Student: An arginine on a target helix faces several of the binder's aspartates. The target is the DUF1737 domain-containing protein from Histidinibacterium aquaticum: MRETPMSRIAEYKVLRTFYASNNTDGQHDRLSKQVNDYIDAGWQPFGALSLAVAGDVVVVTQPIVRYEP

The starting antibody Fv is: VH: QVQLQQSGPGLVKPSQTLSLTCGISGDSVTNTDLFWNWLRQSPSRGLEWLGRTDYYVRWLNDYAVSMKSRITINPDTSRNQFSLQLNSVTPEDTAVYYCARAPRKRGHSDNSAIDVWGRGTLVTVSS VL: QSVLTQPPSASGTPGQRVTISCSGSSSNIGEFDVNWYQQVPGKPPKLLIYYDDKRPSGVSDRFSGSKSGTSASLAISGLQSEDEADYYCEAWDEFFLQAVFGGGTKLTVL

Predicted starting complex, target first:
């Protein structure tokens, strides 16, 4: 017996921000603002954020989705 | 109707601190949708971005790599202004200094475009 | 040297179309939007084009912007004597974590 999904994903987007690897304090607040802009537009975070380091720069990504009504 | 009014001394001696202030009317320095920038311009180096400050939850700063060791940008919420301090100046710091407002691109963390500029302040560094 | 590369000068006659290039890299123009500023001598810069191709209110539709890969272009159609000015491109750079400017292009209207 399978449960029917409540809703389908209508759109998927990956958000990201960049900051110095030696200056991480407060930088997540800019990503939070970016995500909250999308929450106000009907999106939700989807899964965990991911980090990558490229030299002295950290890239943080957050998948977001919007569901069908 | 947003206006930026710069103030500060136009002559600074070498090794001293350059200090400028930018007053804001028609907007708030705590507006979470905005970056508050300092730039400068000289004939030899053209237009240079120095740094910015912005507010969301807490105050953040970004500084140009060439300036990080000497620069501080501070907001003053009670006076609705933001300041520039540049330490240990040399004659190479002689330039016209601008403050500027840049709306943050919605849905982005770093993208912005400068839409309001101060009139500029010539600062001469000379003994 | 400026991080973004612009020709130091450009020229045209009234009524012509002129383009000004801005060359960058994957860490700036390749990743972030390009803004263009016009500066008439003795005045502060003025926003002319933002986010690659958008015009602020009050800017003539004779001005247009475009981007391809790591290069951007400002086009001025129907050139007029008041277009004589310096033009700067600007973008954020994810490697340096700062805004970077072109060296500027002085446009002369002949």
């Amino acid at each position: 017996m399978r449960e029917t999904p409540m809703s389908r994903i209508a759109e998927y987007k990956v958000l990201r921000t960049f900051y110095a690897s030696n200056n991480t304090d407060g930088q997540h607040d800019r990503l939070s603002k970016q995500v909250n802009d999308y929450i106000d537009a009907g999106w939700q975070p989807f899964g965990a954020l991911s980090l990558a380091v490229a030299g002295d720069v950290v890239v943080v990504t957050q998948p977001i989705v919007r569901y069908e009504p | 109707q947003v206006q930026l009014q710069q103030s500060g001394p136009g002559l600074v001696k070498p090794s001293q601190t350059l200090s400028l202030t930018c007053g804001i009317s028609g907007d708030s320095v705590t507006n979470t949708d905005l970056f508050w920038n300092w730039l400068r311009q000289s004939p030899s180096r053209g237009l240079e971005w120095l740094g910015r400050t912005d507010y969301y939850v807490r105050w953040l700063n970004d500084y140009a790599v060439s300036m990080k060791s000497r620069i501080t940008i501070n907001p003053d919420t009670s006076r609705n202004q933001f300041s520039l301090q540049l330490n240990s100046v040399t004659p190479e710091d002689t330039a016209v200094y601008y403050c500027a407002r840049a709306p943050r691109k919605r849905g982005h963390s770093d993208n912005s475009a400068i839409d309001v500029w101060g009139r500029g302040t010539l600062v001469t560094v000379s003994s | 040297q400026s991080v973004l590369t612009q020709p130091p000068s450009a020229s045209g006659t009234p009524g012509q179309r002129v383009t000004i290039s801005c060359s960058g890299s994957s860490s700036n123009i390749g990743e972030f939007d390009v803004n263009w500023y016009q500066q008439v001598p003795g005045k502060p810069p003025k926003l002319l084009i933002y986010y690659d191709d958008k015009r602020p209110s009050g800017v003539s539709d004779r001005f247009s912007g475009s981007k391809s890969g790591t290069s951007a272009s400002l086009a001025i159609s129907g050139l007029q004597s008041e277009d004589e000015a310096d033009y700067y491109c600007e973008a954020w750079d994810e490697f340096f974590l700062q805004a970077v400017f072109g060296g500027g292009t002085k446009l002369t209207v002949l």

Tutor: That is Arg30. Binder residues carry H: for heavy or L: for light, target residues have no prefix, and numbering is sequential along each chain. All structures and binding effects here are computed and would need experimental confirmation.

Student: In CDR-H3, H:Gly107 hydrogen-bonds through its backbone to Gln34 and Asp37. If the starting design acquires H:G107Y, which way would binding move?

Tutor: Upward, most likely, so this mutant becomes the parent. Tyrosine keeps those bonds and lies against Asp37, Tyr38 and Ala41, probably covering helix surface that glycine leaves bare.

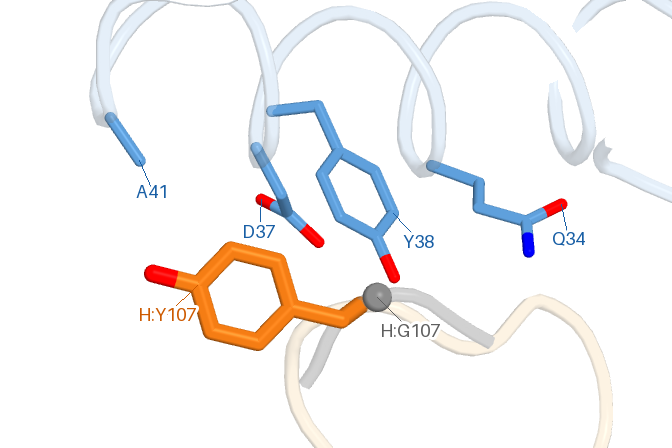
H:G107Y beside Gln34, Asp37, Tyr38 and Ala41, with the old side chain gray, the new orange and target residues blue. Dashes in these pictures mark polar contacts in a single prediction; the text counts only contacts that most of the models share.

Student: In CDR-H2, H:Leu60 rests against Gly26, Gln27 and Arg30. Tell me if H:L60V compromises binding.

Tutor: No, predicted binding is intact, and the parent stays. Valine loses Gln27 but still reaches Gly26 and Arg30, which seems sufficient.

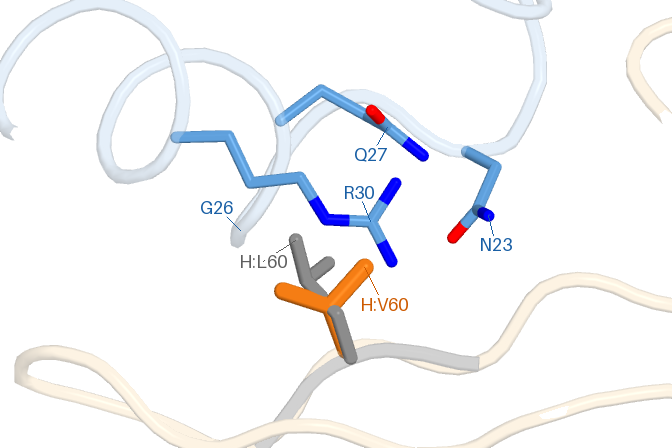
H:L60V with Asn23, Gly26, Gln27 and Arg30.

Student: H:Asp110, in CDR-H3, forms a salt bridge with Arg30. Estimate whether H:D110P improves, impairs or maintains binding.

Tutor: It likely impairs it severely. No reliable bound arrangement emerges. Proline restricts the backbone and lacks an amide hydrogen, so it may distort the loop.

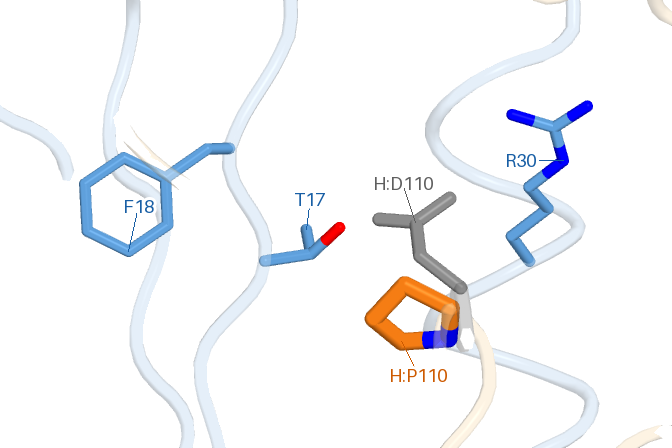
H:D110P with Thr17, Phe18 and Arg30.

Student: H:Arg106, in the same loop, leans on Asp37. Does H:R106V compromise binding relative to the parent?

Tutor: Yes, the prediction is weaker. Valine makes no lasting contact, and H:Tyr107 loses its backbone bond to Asp37. A long, positive side chain probably suits this acidic stretch better.

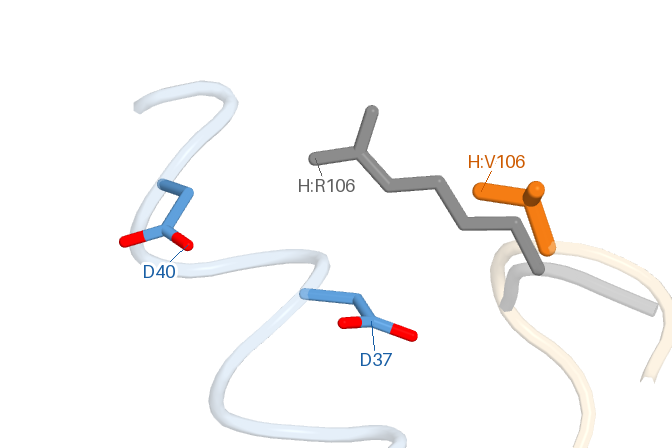
H:R106V with Asp37 and Asp40.

Student: Suppose that arginine against Asp37 changes through H:R106Y instead. Where would binding go?

Tutor: Sharply downward, most likely. There is no trustworthy complex to inspect, but both replacements remove the positive charge, suggesting that bulk cannot substitute for it.

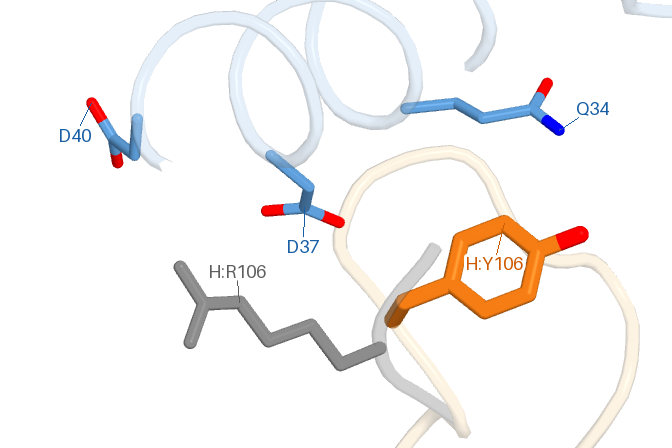
H:R106Y laid onto the parent's pose, with Gln34, Asp37 and Asp40.

Student: H:Arg52, in CDR-H2, sits near Arg30, positive beside positive. Tell me if H:R52I compromises binding.

Tutor: Yes, modelled binding suffers. Isoleucine only grazes Arg30, and the salt bridge from H:Asp110 disappears. The binder's arginine may organize nearby aspartates, outweighing any repulsion.

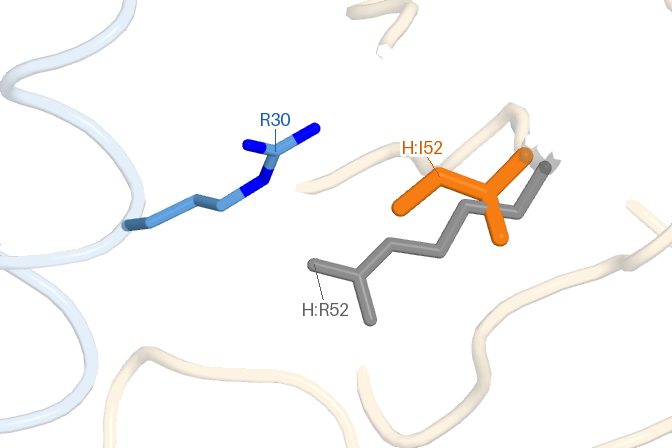
H:R52I with Arg30.

Student: H:Thr32, in CDR-H1, just brushes Lys33. What is your estimate for H:T32R?

Tutor: It likely maintains binding, so the parent is unchanged. Arginine also only brushes Lys33, and its flexibility may let the charge point away.

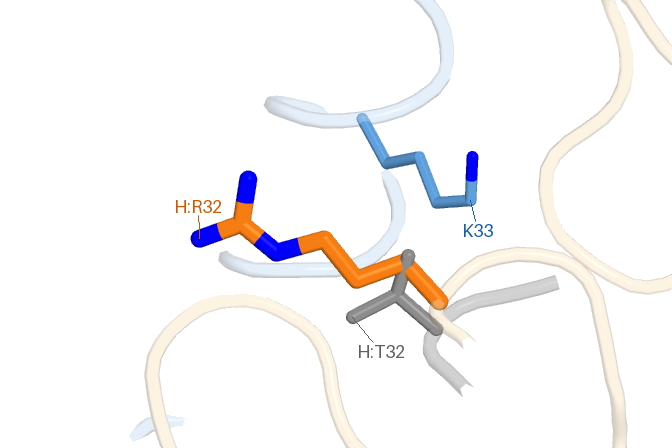
H:T32R with Lys33.

Student: In CDR-H2, H:Asp54 pairs with Arg30, while H:Leu60 touches Gly26, Gln27 and Arg30. Do H:D54W and H:L60Y together compromise binding?

Tutor: Yes, heavily, by prediction, with no dependable binding geometry. Losing a partner for Arg30 or crowding the helix with rings could be responsible, but neither mutation can be singled out.

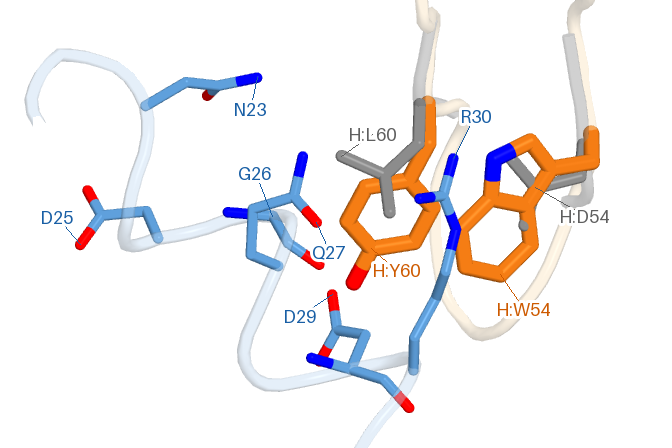
H:D54W and H:L60Y laid onto the parent's pose, with Asn23, Asp25, Gly26, Gln27, Asp29 and Arg30.

Student: H:Ser109, in CDR-H3, hydrogen-bonds to Thr17 and touches Arg30. If the parent acquires H:S109E, which way would binding move?

Tutor: Downward, most likely. Glutamate forms salt bridges with Arg30 and Lys33, but the Thr17 bond goes, as do the links from H:Asp33 to Lys33 and H:Tyr56 to Asn36. The new charge seems to compete with established partners.

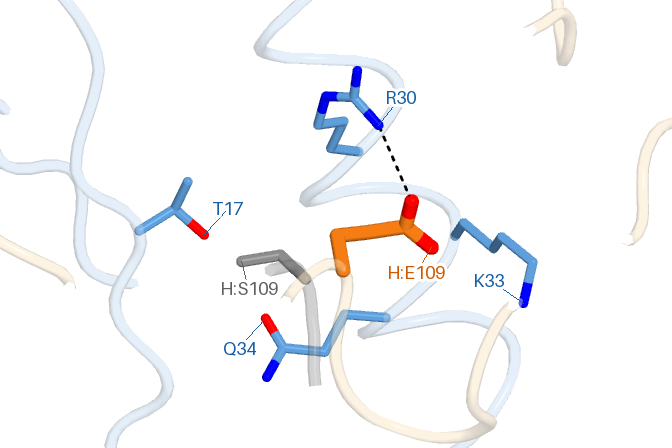
H:S109E with Thr17, Arg30, Lys33 and Gln34.

Student: Back at H:Thr32, which skims Lys33, tell me if H:T32W compromises binding.

Tutor: Yes, computed binding weakens. Tryptophan hardly reaches Lys33 either, so the contacts don't explain the drop.

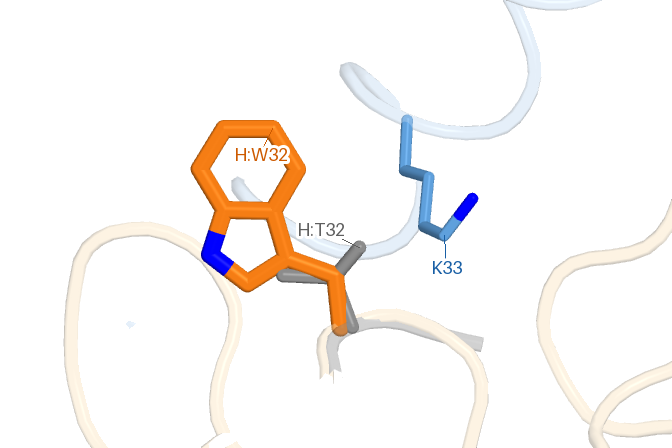
H:T32W with Lys33.

Student: H:Tyr107 covers Asp37, Tyr38 and Ala41. In CDR-L3, L:Glu94 pairs with Arg16 and touches Phe18. Estimate the effect of H:Y107W with L:E94K.

Tutor: The pair likely maintains binding, and the parent stays. Tryptophan covers Tyr38 and Ala41, with backbone bonds to Gln34 and Tyr38. Lysine keeps Phe18 but puts positive charge near Arg16. Both may be neutral, or their effects may cancel.

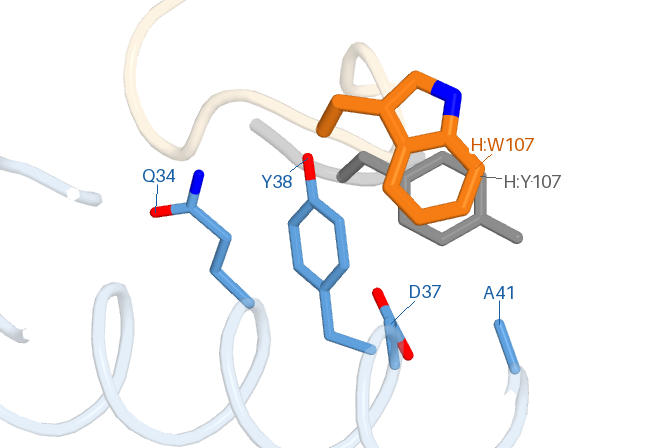
H:Y107W with Gln34, Asp37, Tyr38 and Ala41.

Student: Take H:Leu60, against Gly26, Gln27 and Arg30, and L:Glu94, against Arg16 and Phe18. Do H:L60T and L:E94N together compromise binding?

Tutor: No, they bring a predicted improvement, and both enter the parent. Threonine keeps leucine's contacts and adds a hydrogen bond to the Gly26 backbone. Asparagine keeps Phe18 without the Arg16 salt bridge. The new bond plausibly helps, though the credit belongs to the pair.

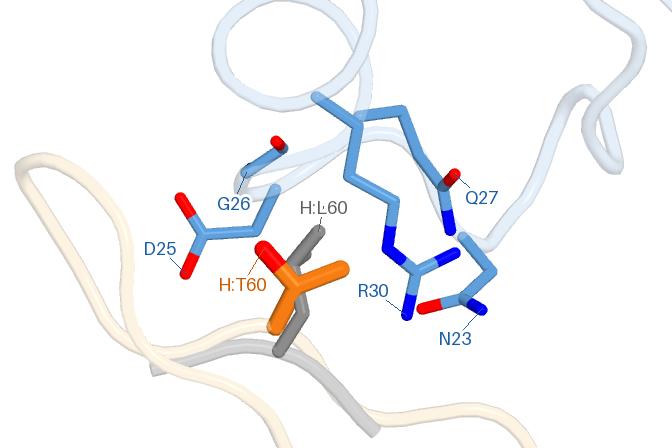
H:L60T with Asn23, Asp25, Gly26, Gln27 and Arg30.

Student: H:Asp110 still pairs with Arg30. If this parent acquires H:D110L, where would binding go?

Tutor: Upward, most likely, and the mutation is kept. Leucine settles against Phe18, while H:Ser109 regains its Thr17 bond. With H:Asp54 and H:Asp62 still serving Arg30, a hydrophobic contact seems worth more here. That also suggests proline's problem is backbone shape rather than lost charge.

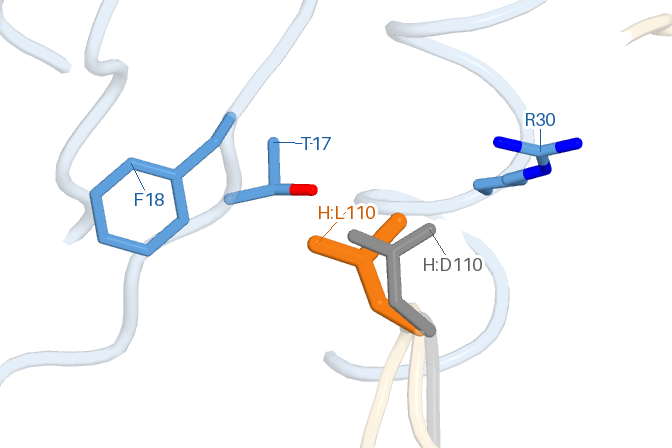
H:D110L with Thr17, Phe18 and Arg30.

Student: L:Leu97, in CDR-L3, nestles against Phe18, Tyr19, Ala20 and Val57. Tell me if L:L97M compromises binding.

Tutor: No, expected binding is intact, and the parent keeps leucine. Methionine meets the same residues, so this strand surface apparently accepts either hydrophobic side chain.

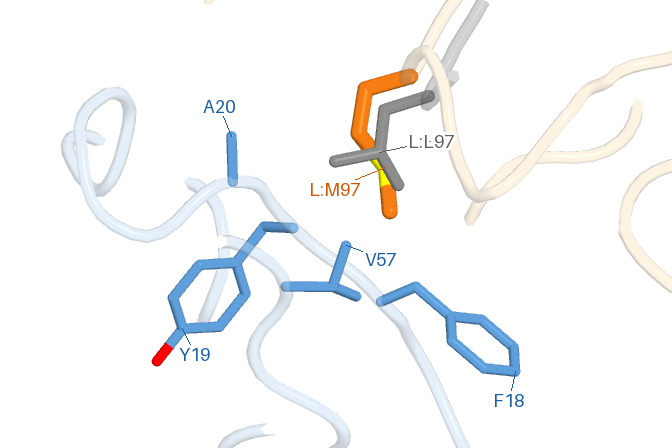
L:L97M with Phe18, Tyr19, Ala20 and Val57.

Student: H:Trp59, in CDR-H2, has only glancing contact with Asp25. Estimate whether H:W59K improves, impairs or maintains binding.

Tutor: It likely impairs it greatly. Lysine does lie against Asp25, but H:Tyr56 loses Ser32 and Asn36, and H:Arg58 loses Gly26. Tryptophan may brace the loop for its neighbors.

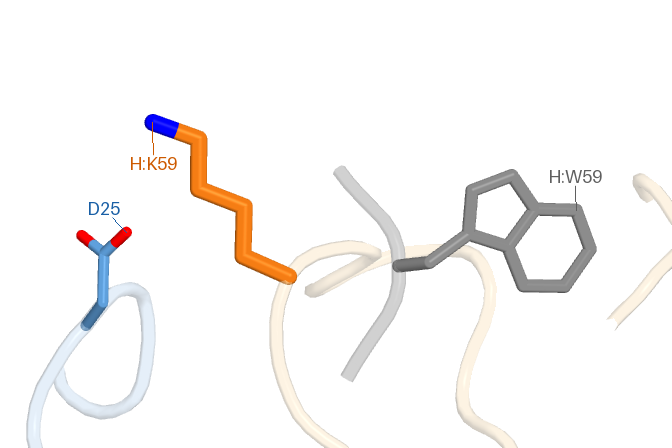
H:W59K with Asp25, the parent laid onto the mutant's pose.

Student: Which design comes out best overall?

Tutor: The one carrying H:G107Y, H:L60T, H:D110L and L:E94N. It is predicted to bind far better than the start, with a confidently modelled interface. Its sequence is: VH: QVQLQQSGPGLVKPSQTLSLTCGISGDSVTNTDLFWNWLRQSPSRGLEWLGRTDYYVRWTNDYAVSMKSRITINPDTSRNQFSLQLNSVTPEDTAVYYCARAPRKRYHSLNSAIDVWGRGTLVTVSS VL: QSVLTQPPSASGTPGQRVTISCSGSSSNIGEFDVNWYQQVPGKPPKLLIYYDDKRPSGVSDRFSGSKSGTSASLAISGLQSEDEADYYCEAWDNFFLQAVFGGGTKLTVL

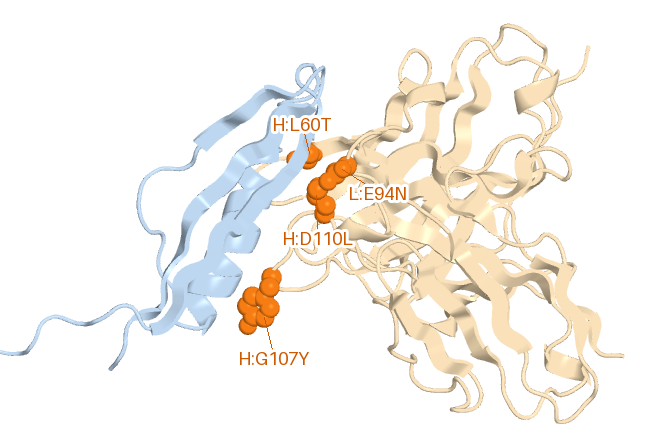
The whole final complex, with the target pale blue, the binder pale orange and side chains that differ from the start as orange spheres.

Student: So what does this target want from a binder?

Tutor: The predictions favor matched charges along the helix: H:Asp54 and H:Asp62 for Arg30, H:Asp33 for Lys33, H:Arg58 for Asp29, and H:Arg104 and H:Arg106 for Asp37 and Asp40. They favor an aromatic ring at H:107 over Tyr38 and Ala41, and hydrophobic side chains at H:110 and L:97 around Phe18. Small hydroxyl side chains fit at H:109 and H:60, the latter alongside asparagine at L:94.

They disfavor proline at H:110, glutamate at H:109, tryptophan at H:32, removing the charge at H:106, and large rings at H:54 and H:60 together. They also favor keeping H:Arg52 and H:Trp59, which look dispensable from their contacts but probably support the residues around them.